Designing a nanobody against a Nocardioides CdiI immunity protein

A surface that mixes acidic side chains, nonpolar patches and exposed backbone poses a chemical problem: a binder must cover the greasy parts while giving the polar groups it buries a substitute for water. The site on this target, a CdiI immunity protein domain-containing protein from Nocardioides, was such a surface.

Target sequence: MPRTPAFEQLGGAYFHQDWPYDFETPQDVVEDFFRDEPDAGPELLDQVEQLLAAGLTDDELGQAMQRAGFCLDPTGLGLTNRVWLEDLARLAREQIGQEPTSRG

Starting nanobody: EVQLVESGGGLVQPGGSLRLSCAASDYGSSIRSMGWYRQAPGKGREFVAAIFRSGSTYYADSVKGRFTISRDNSKNTVYLQMNSLRAEDTAVYYCAAFIYRGGWESYWGQGTQVTVSS

Folding the sequences together gives this model.
């Protein structure tokens, strides 16, 4: 099977329909993802930055999240899709700054 | 059911400050986030700021650096400190609370008018 890109892995595997029972905030879900996938920061950041730069409306950003498998609607938490994706980019940048240098 | 009561609106000159308050009847155990939204005449409701139970805060680009959202959990009250006010900040400001109970639910206050005018 082809490897799932980081954004789609986060959406489909971590933001599943039951995530609000296990996590208080979506930021906690992202932190859990990075515990499992500590090297995913650069790919995730690149994907999110491309979305933010694509000139999309907030609804179109939400559709992109749905296509990637997210059972997260940021508007249900009182955010816009753009504000949440900007925060996701920030979290990915923080993860990159925390990752240990690979052994290669 | 969560009931929300806003206060603190009024008339202020450009460059001035106001502090909005929102008191919630439900004292916080089910609320995941609270926020402020505004609606200017003839326009749709727009996001202003939000605060999550974790303490994380979020702002619309148009208000970053000028507005600060905060929460007093002992009173289940959320505040919006608005500094450097501009005419384009004129709107009715609504408080909302967002709750997860097998699905997302939102509760909204009645709104408080903020008018920024010379």
């Amino acid at each position: 099977m082809p490897r799932t890109p980081a954004f789609e892995q986060l959406g489909g595997a971590y933001f599943h329909q039951d995530w609000p029972y296990d996590f208080e905030t979506p930021q906690d879900v992202v932190e859990d993802f990075f515990r499992d996938e500590p090297d995913a920061g650069p790919e995730l950041l690149d994907q999110v930055e491309q979305l933010l730069a694509a000139g999309l409306t907030d609804d179109e950003l939400g559709q992109a999240m749905q296509r990637a498998g997210f059972c997260l609607d940021p508007t249900g938490l009182g955010l816009t899709n753009r504000v949440w994706l900007e925060d996701l980019a920030r979290l990915a940048r923080e993860q990159i700054g925390q990752e240990p240098t690979s052994r290669g | 059911e969560v009931q929300l009561v806003e206060s603190g609106g009024g008339l202020v000159q450009p460059g001035g400050s106001l502090r909005l308050s929102c008191a919630a009847s439900d004292y916080g155990s089910s609320i995941r986030s609270m926020g402020w939204y505004r609606q200017a005449p003839g326009k749709g409701r727009e996001f202003v700021a939000a605060i999550f139970r974790s303490g994380s805060t979020y702002y619309a680009d148009s208000v970053k650096g000028r507005f600060t959202i905060s929460r007093d959990n002992s009173k289940n009250t959320v505040y919006l400190q608005m500094n450097s006010l501009r005419a384009e900040d004129t709107a009715v400001y609504y408080c909302a609370a967002f709750i997860y109970r097998g699905g997302w639910e939102s509760y909204w206050g009645q709104g408080t008018q903020v008018t920024v005018s010379s």

Residues were numbered sequentially along each chain, without an antibody numbering scheme. Every structure and effect described here came from computational prediction, and none was measured.

1. The first mutant carried S56T, in the binder's CDR2, and there was reason to expect stronger binding from it. The serine had made no steady contact with the target, whereas threonine just grazed target Q27. Its extra methyl group may have helped fill the edge of the interface, although so light a contact explained little. The swap was kept.

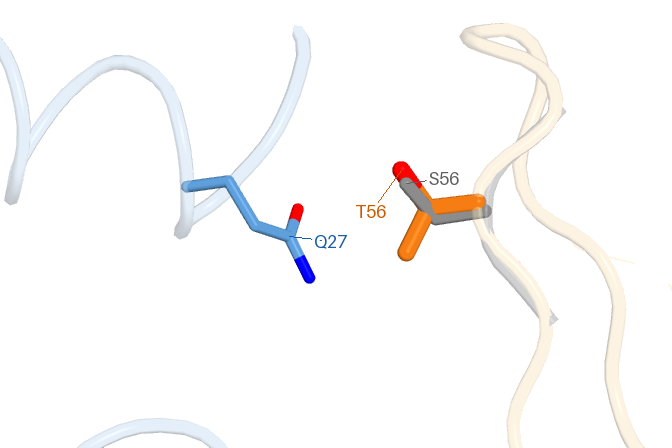
S56T beside target Q27, with the old side chain in gray, the new one in orange and the target in blue. Dashes in these pictures mark polar contacts in a single prediction; the text follows the consensus of the predictions, so the two can differ.

2. With Y58N, also in CDR2, recognition of the target was predicted to deteriorate sharply. The tyrosine had rested against target L79, V83 and D87 and formed a hydrogen bond to D87. The mutant could not be placed reliably on the target, but asparagine was presumably too small and polar to cover the leucine and valine. Y58 stayed.

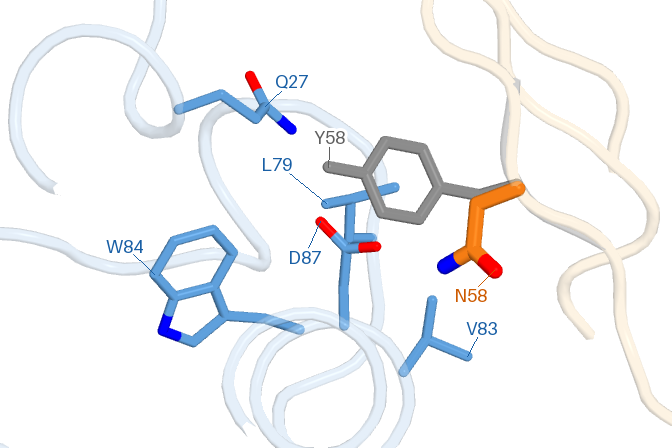
Y58N laid onto the earlier design's pose, with target Q27, L79, V83 and D87.

3. Given Y100W in CDR3, the binder likely bound about as well as the best design so far. Tryptophan lay against target P20 and Y21, just as tyrosine had. The larger ring found no additional partner, and the swap was not carried forward.

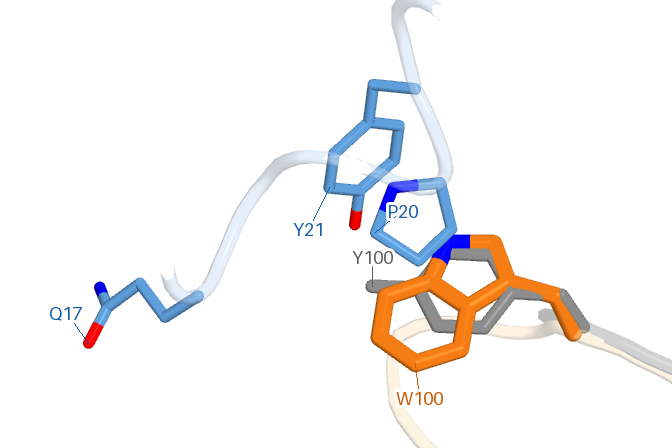
Y100W with target Q17, P20 and Y21.

4. With Y58S, the modelled association seemed to deteriorate greatly, and the swap was dropped. No dependable bound arrangement emerged. Serine retained a hydroxyl but had neither tyrosine's reach toward target D87 nor its broad face for L79 and V83, suggesting that a hydroxyl alone could not do this job.

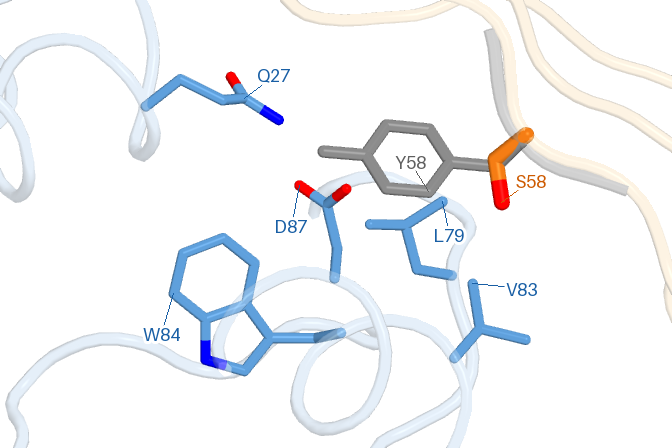
Y58S laid onto the earlier design's pose, near target L79, V83 and D87.

5. After F52E and R53E, both in CDR2, the binder likely bound far more loosely. Binder F52 had covered target T25, P26, L77 and L79, while R53 had formed a salt bridge with target E24. The mutant's placement was uncertain. Putting charge on a largely nonpolar patch and setting an acid beside E24 were both plausible costs, but their shares could not be separated. Neither swap was kept.

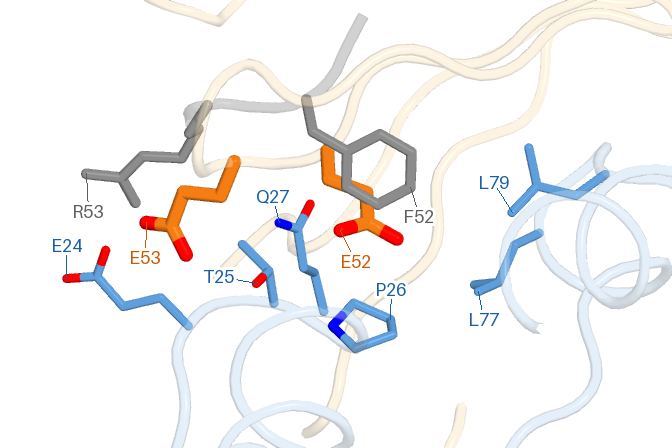
F52E and R53E with target E24, T25, P26, L77 and L79.

6. What S54G in CDR2 and Y100F in CDR3 did, basically, was boost predicted binding. Glycine brushed target T25 as serine had, and phenylalanine preserved the packing against target P20 and Y21. Elsewhere, binder R32 gained contact with target E24, and binder W104 lost contact with target G76. Glycine may have eased the loop's turn, or the ring may have fitted better without its hydroxyl, but neither swap was tested alone. Both were carried forward.

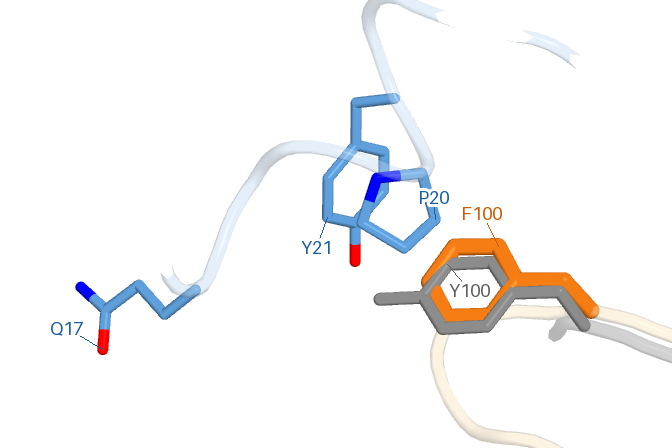
Y100F with target Q17, P20 and Y21.

7. There was reason to expect that F98I and F100I, together in CDR3, made binding much weaker. Binder F98 had lain over target L77 and G78, and F100 over target P20 and Y21. The mutant had no trustworthy bound structure. Flat rings often sit well on glycine backbone and proline, and branched isoleucine may have fitted poorly at either position or both. The phenylalanines stayed.

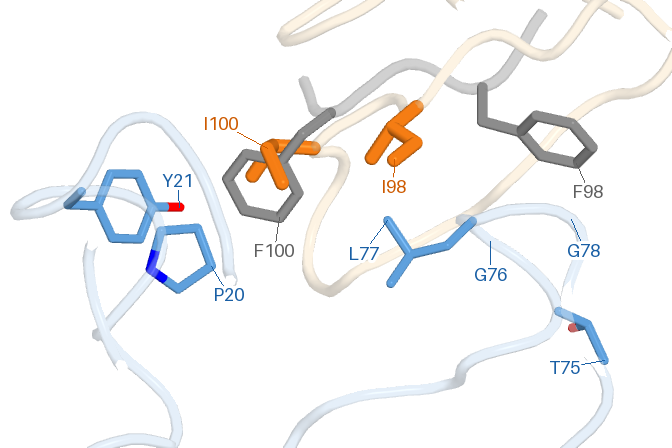
F98I and F100I with target P20, Y21, L77 and G78.

8. When R32L was made in CDR1, recognition was predicted to deteriorate. Arginine had hydrogen-bonded to the backbone of target P20, F23 and E24. Leucine, whose side chain cannot donate such bonds, settled against target T25 and L77 instead. Binder F52 also lost its contact with T25, and binder R53 its salt bridge with E24. The new nonpolar packing apparently did not repay these losses, and R32 was retained.

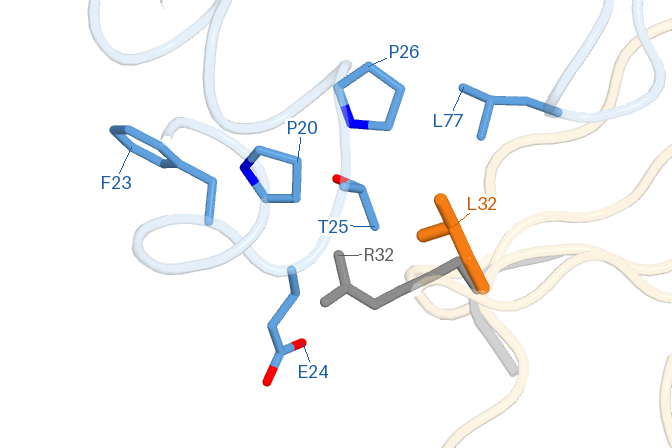
R32L with target P20, F23, E24, T25 and L77.

9. Given Y58F in CDR2 and G102Y in CDR3, the binder likely bound much as before. Phenylalanine still covered target L79, V83 and D87, though it gave up the hydrogen bonds that tyrosine by now made to target Q27 and D87. Binder G102 had only skimmed target Y21, and Y102 found no lasting contact. Unless the swaps offset each other, the ring at position 58 mattered more than its hydroxyl. Neither was adopted.

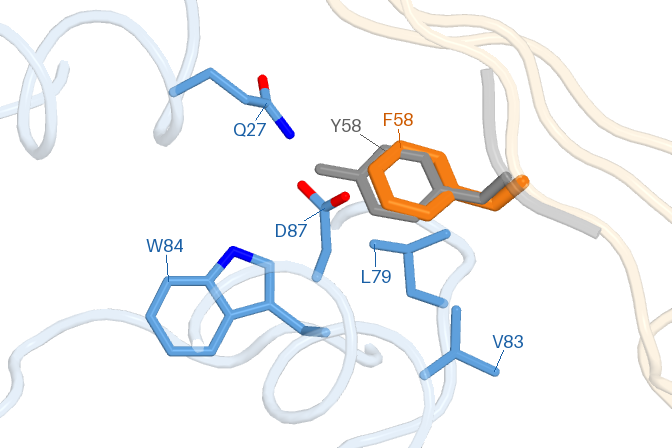
Y58F with target Q27, L79, V83 and D87.

10. With R32G, the computed association seemed to deteriorate severely, and the swap was discarded. Glycine removed the whole side chain that had bonded to the backbone of target P20, F23 and E24, and the binder's position became uncertain. Unlike leucine, glycine offered no substitute packing, which may explain the larger loss.

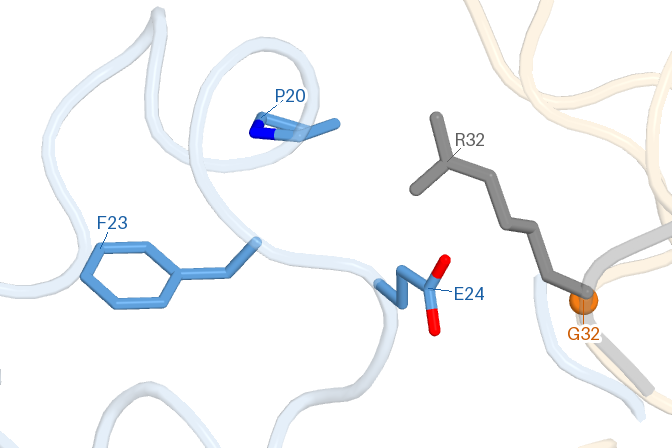
R32G with target P20, F23 and E24.

11. After S33N in CDR1 and Y58N in CDR2, the binder likely held the target much more loosely. Binder S33 had hydrogen-bonded to the backbone of target L77, and Y58 had covered the patch around target L79 and V83. The new contacts could not be read with confidence. Since Y58N alone had already been very damaging, this mutant said little about S33N. Both were left behind.

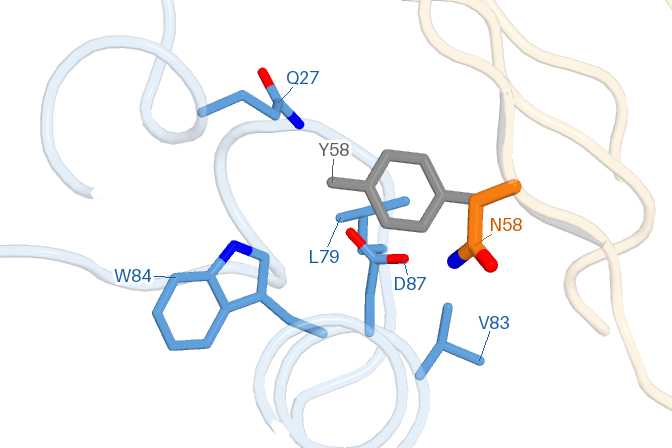
Y58N laid onto the earlier design's pose, beside target L79, V83 and D87.

12. The basic effect of R53S in CDR2 was to boost predicted binding. Arginine had leaned on target E24 and formed a salt bridge with it; serine kept the contact and made a hydrogen bond instead. An exposed salt bridge often yields little, because water competes for both charges and a long side chain must lose its freedom. Serine may have engaged the same glutamate at lower cost, and it joined the best design so far.

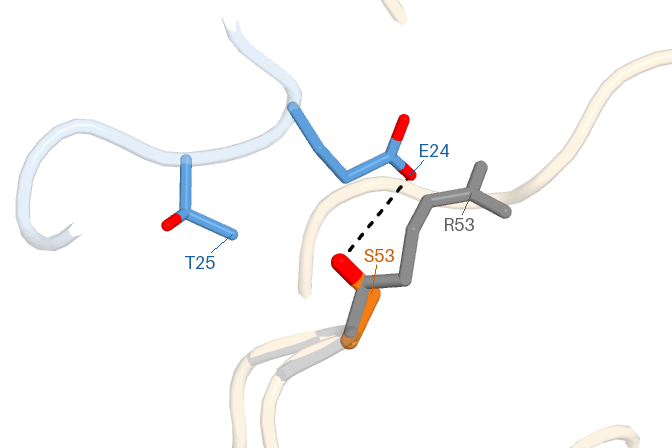
R53S with target E24 and T25.

13. There was reason to expect far weaker binding from S30Y in CDR1 combined with Y58N. Binder S30 had made only glancing contact with target E24, while Y58 had supplied both packing and hydrogen bonds. No reliable complex emerged. Losing the ring at position 58 was probably enough to explain this, so the effect of S30Y remained unknown. Neither swap was kept.

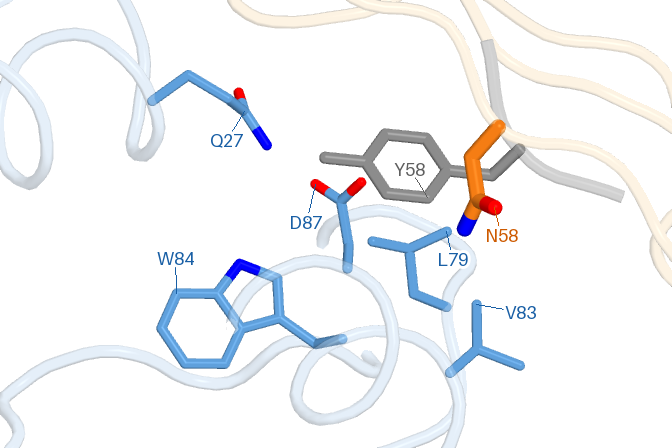
Y58N with target Q27, L79, V83 and D87.

14. When Y58F was paired with F98P, recognition was predicted to deteriorate greatly, and the pair was dropped. In the best design so far, F98 spanned target G76, L77 and G78; the mutant's placement was unresolved. Because Y58F had been tolerated alongside G102Y, suspicion fell on proline, which removed an aromatic face and could have distorted the CDR3 backbone.

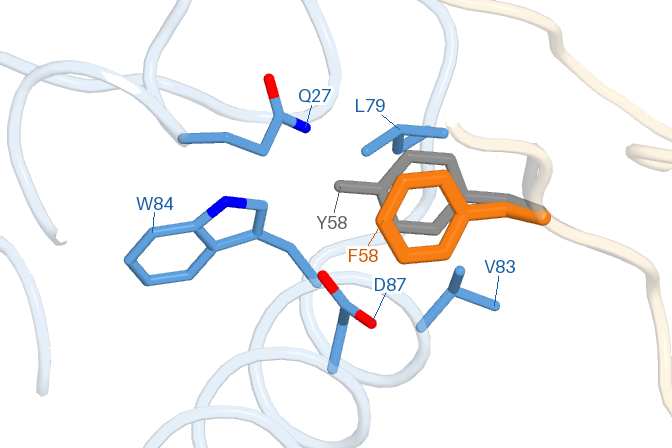
Y58F laid onto the earlier design's pose, with target Q27, L79, V83 and D87.

15. Given R32K, the binder likely bound the target far worse. Lysine formed a salt bridge with target E24 and kept a hydrogen bond to its backbone, but the bonds to the backbone of target P20 and F23 disappeared. Positive charge therefore seemed insufficient. Arginine's broad guanidinium group could apparently span several carbonyls that lysine's single amino group could not, and R32 stayed.

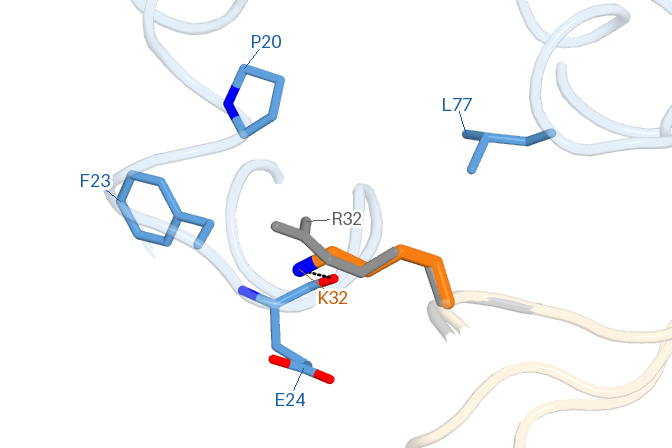
R32K with target P20, F23, E24 and L77.

16. What F98S did was reduce predicted binding by a wide margin. Serine still touched target L77 and added a hydrogen bond to the backbone of target G76, but lost the ring's packing over G76 and G78. A new polar bond appeared to be a poor exchange for that coverage, and the swap was rejected.

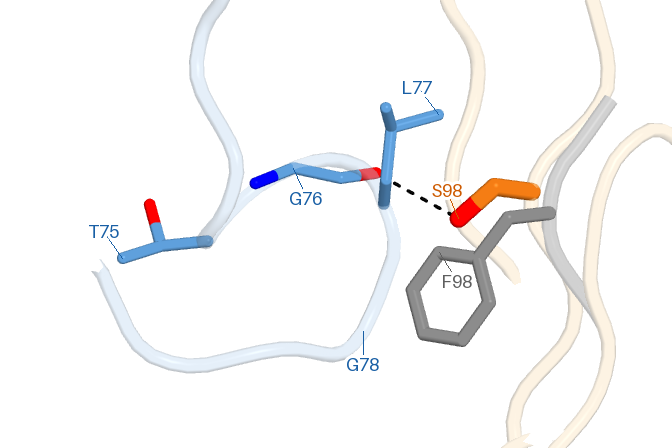
F98S with target T75, G76, L77 and G78.

The best design overall was mutant 12, which carried R53S, S54G, S56T and Y100F. It was predicted to bind far better than the starting nanobody, and its interface was modelled with confidence, with binder T56 now resting against target Q27.

Final sequence: EVQLVESGGGLVQPGGSLRLSCAASDYGSSIRSMGWYRQAPGKGREFVAAIFSGGTTYYADSVKGRFTISRDNSKNTVYLQMNSLRAEDTAVYYCAAFIFRGGWESYWGQGTQVTVSS

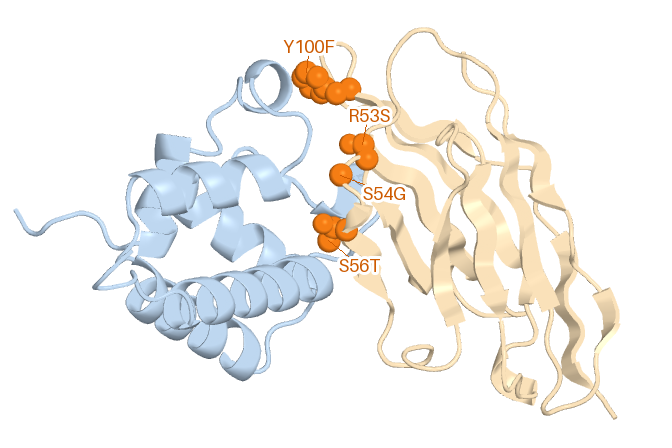
The whole final complex, with the target in pale blue, the binder in pale orange and the side chains that differ from the start as orange spheres.

Several contacts were never tested on their own. Binder S33 and framework Y37 bonded to the backbone of target L77 and G78 respectively, framework F47 covered target L79, T80 and V83, and binder W104 lay against target W19, P20 and L77. Framework D61 remained close to target E86, a possible repulsion.

For this target, the predictions favored arginine at binder position 32, bonding to the backbone of target P20, F23 and E24, together with aromatic rings at 58, over target L79 and V83, and at 98, over target G76 to G78. They accepted phenylalanine, tyrosine or tryptophan at 100, against target P20 and Y21, and were consistent with keeping F52, although it was only changed in a pair. Along CDR2 they favored compact residues: serine at 53 for target E24, threonine at 56 for target Q27, and glycine at 54 in combination with F100. They disfavored replacing R32, even with lysine, putting small polar residues at 58 or 98, exchanging both CDR3 phenylalanines for isoleucine, and placing a pair of acids at 52 and 53.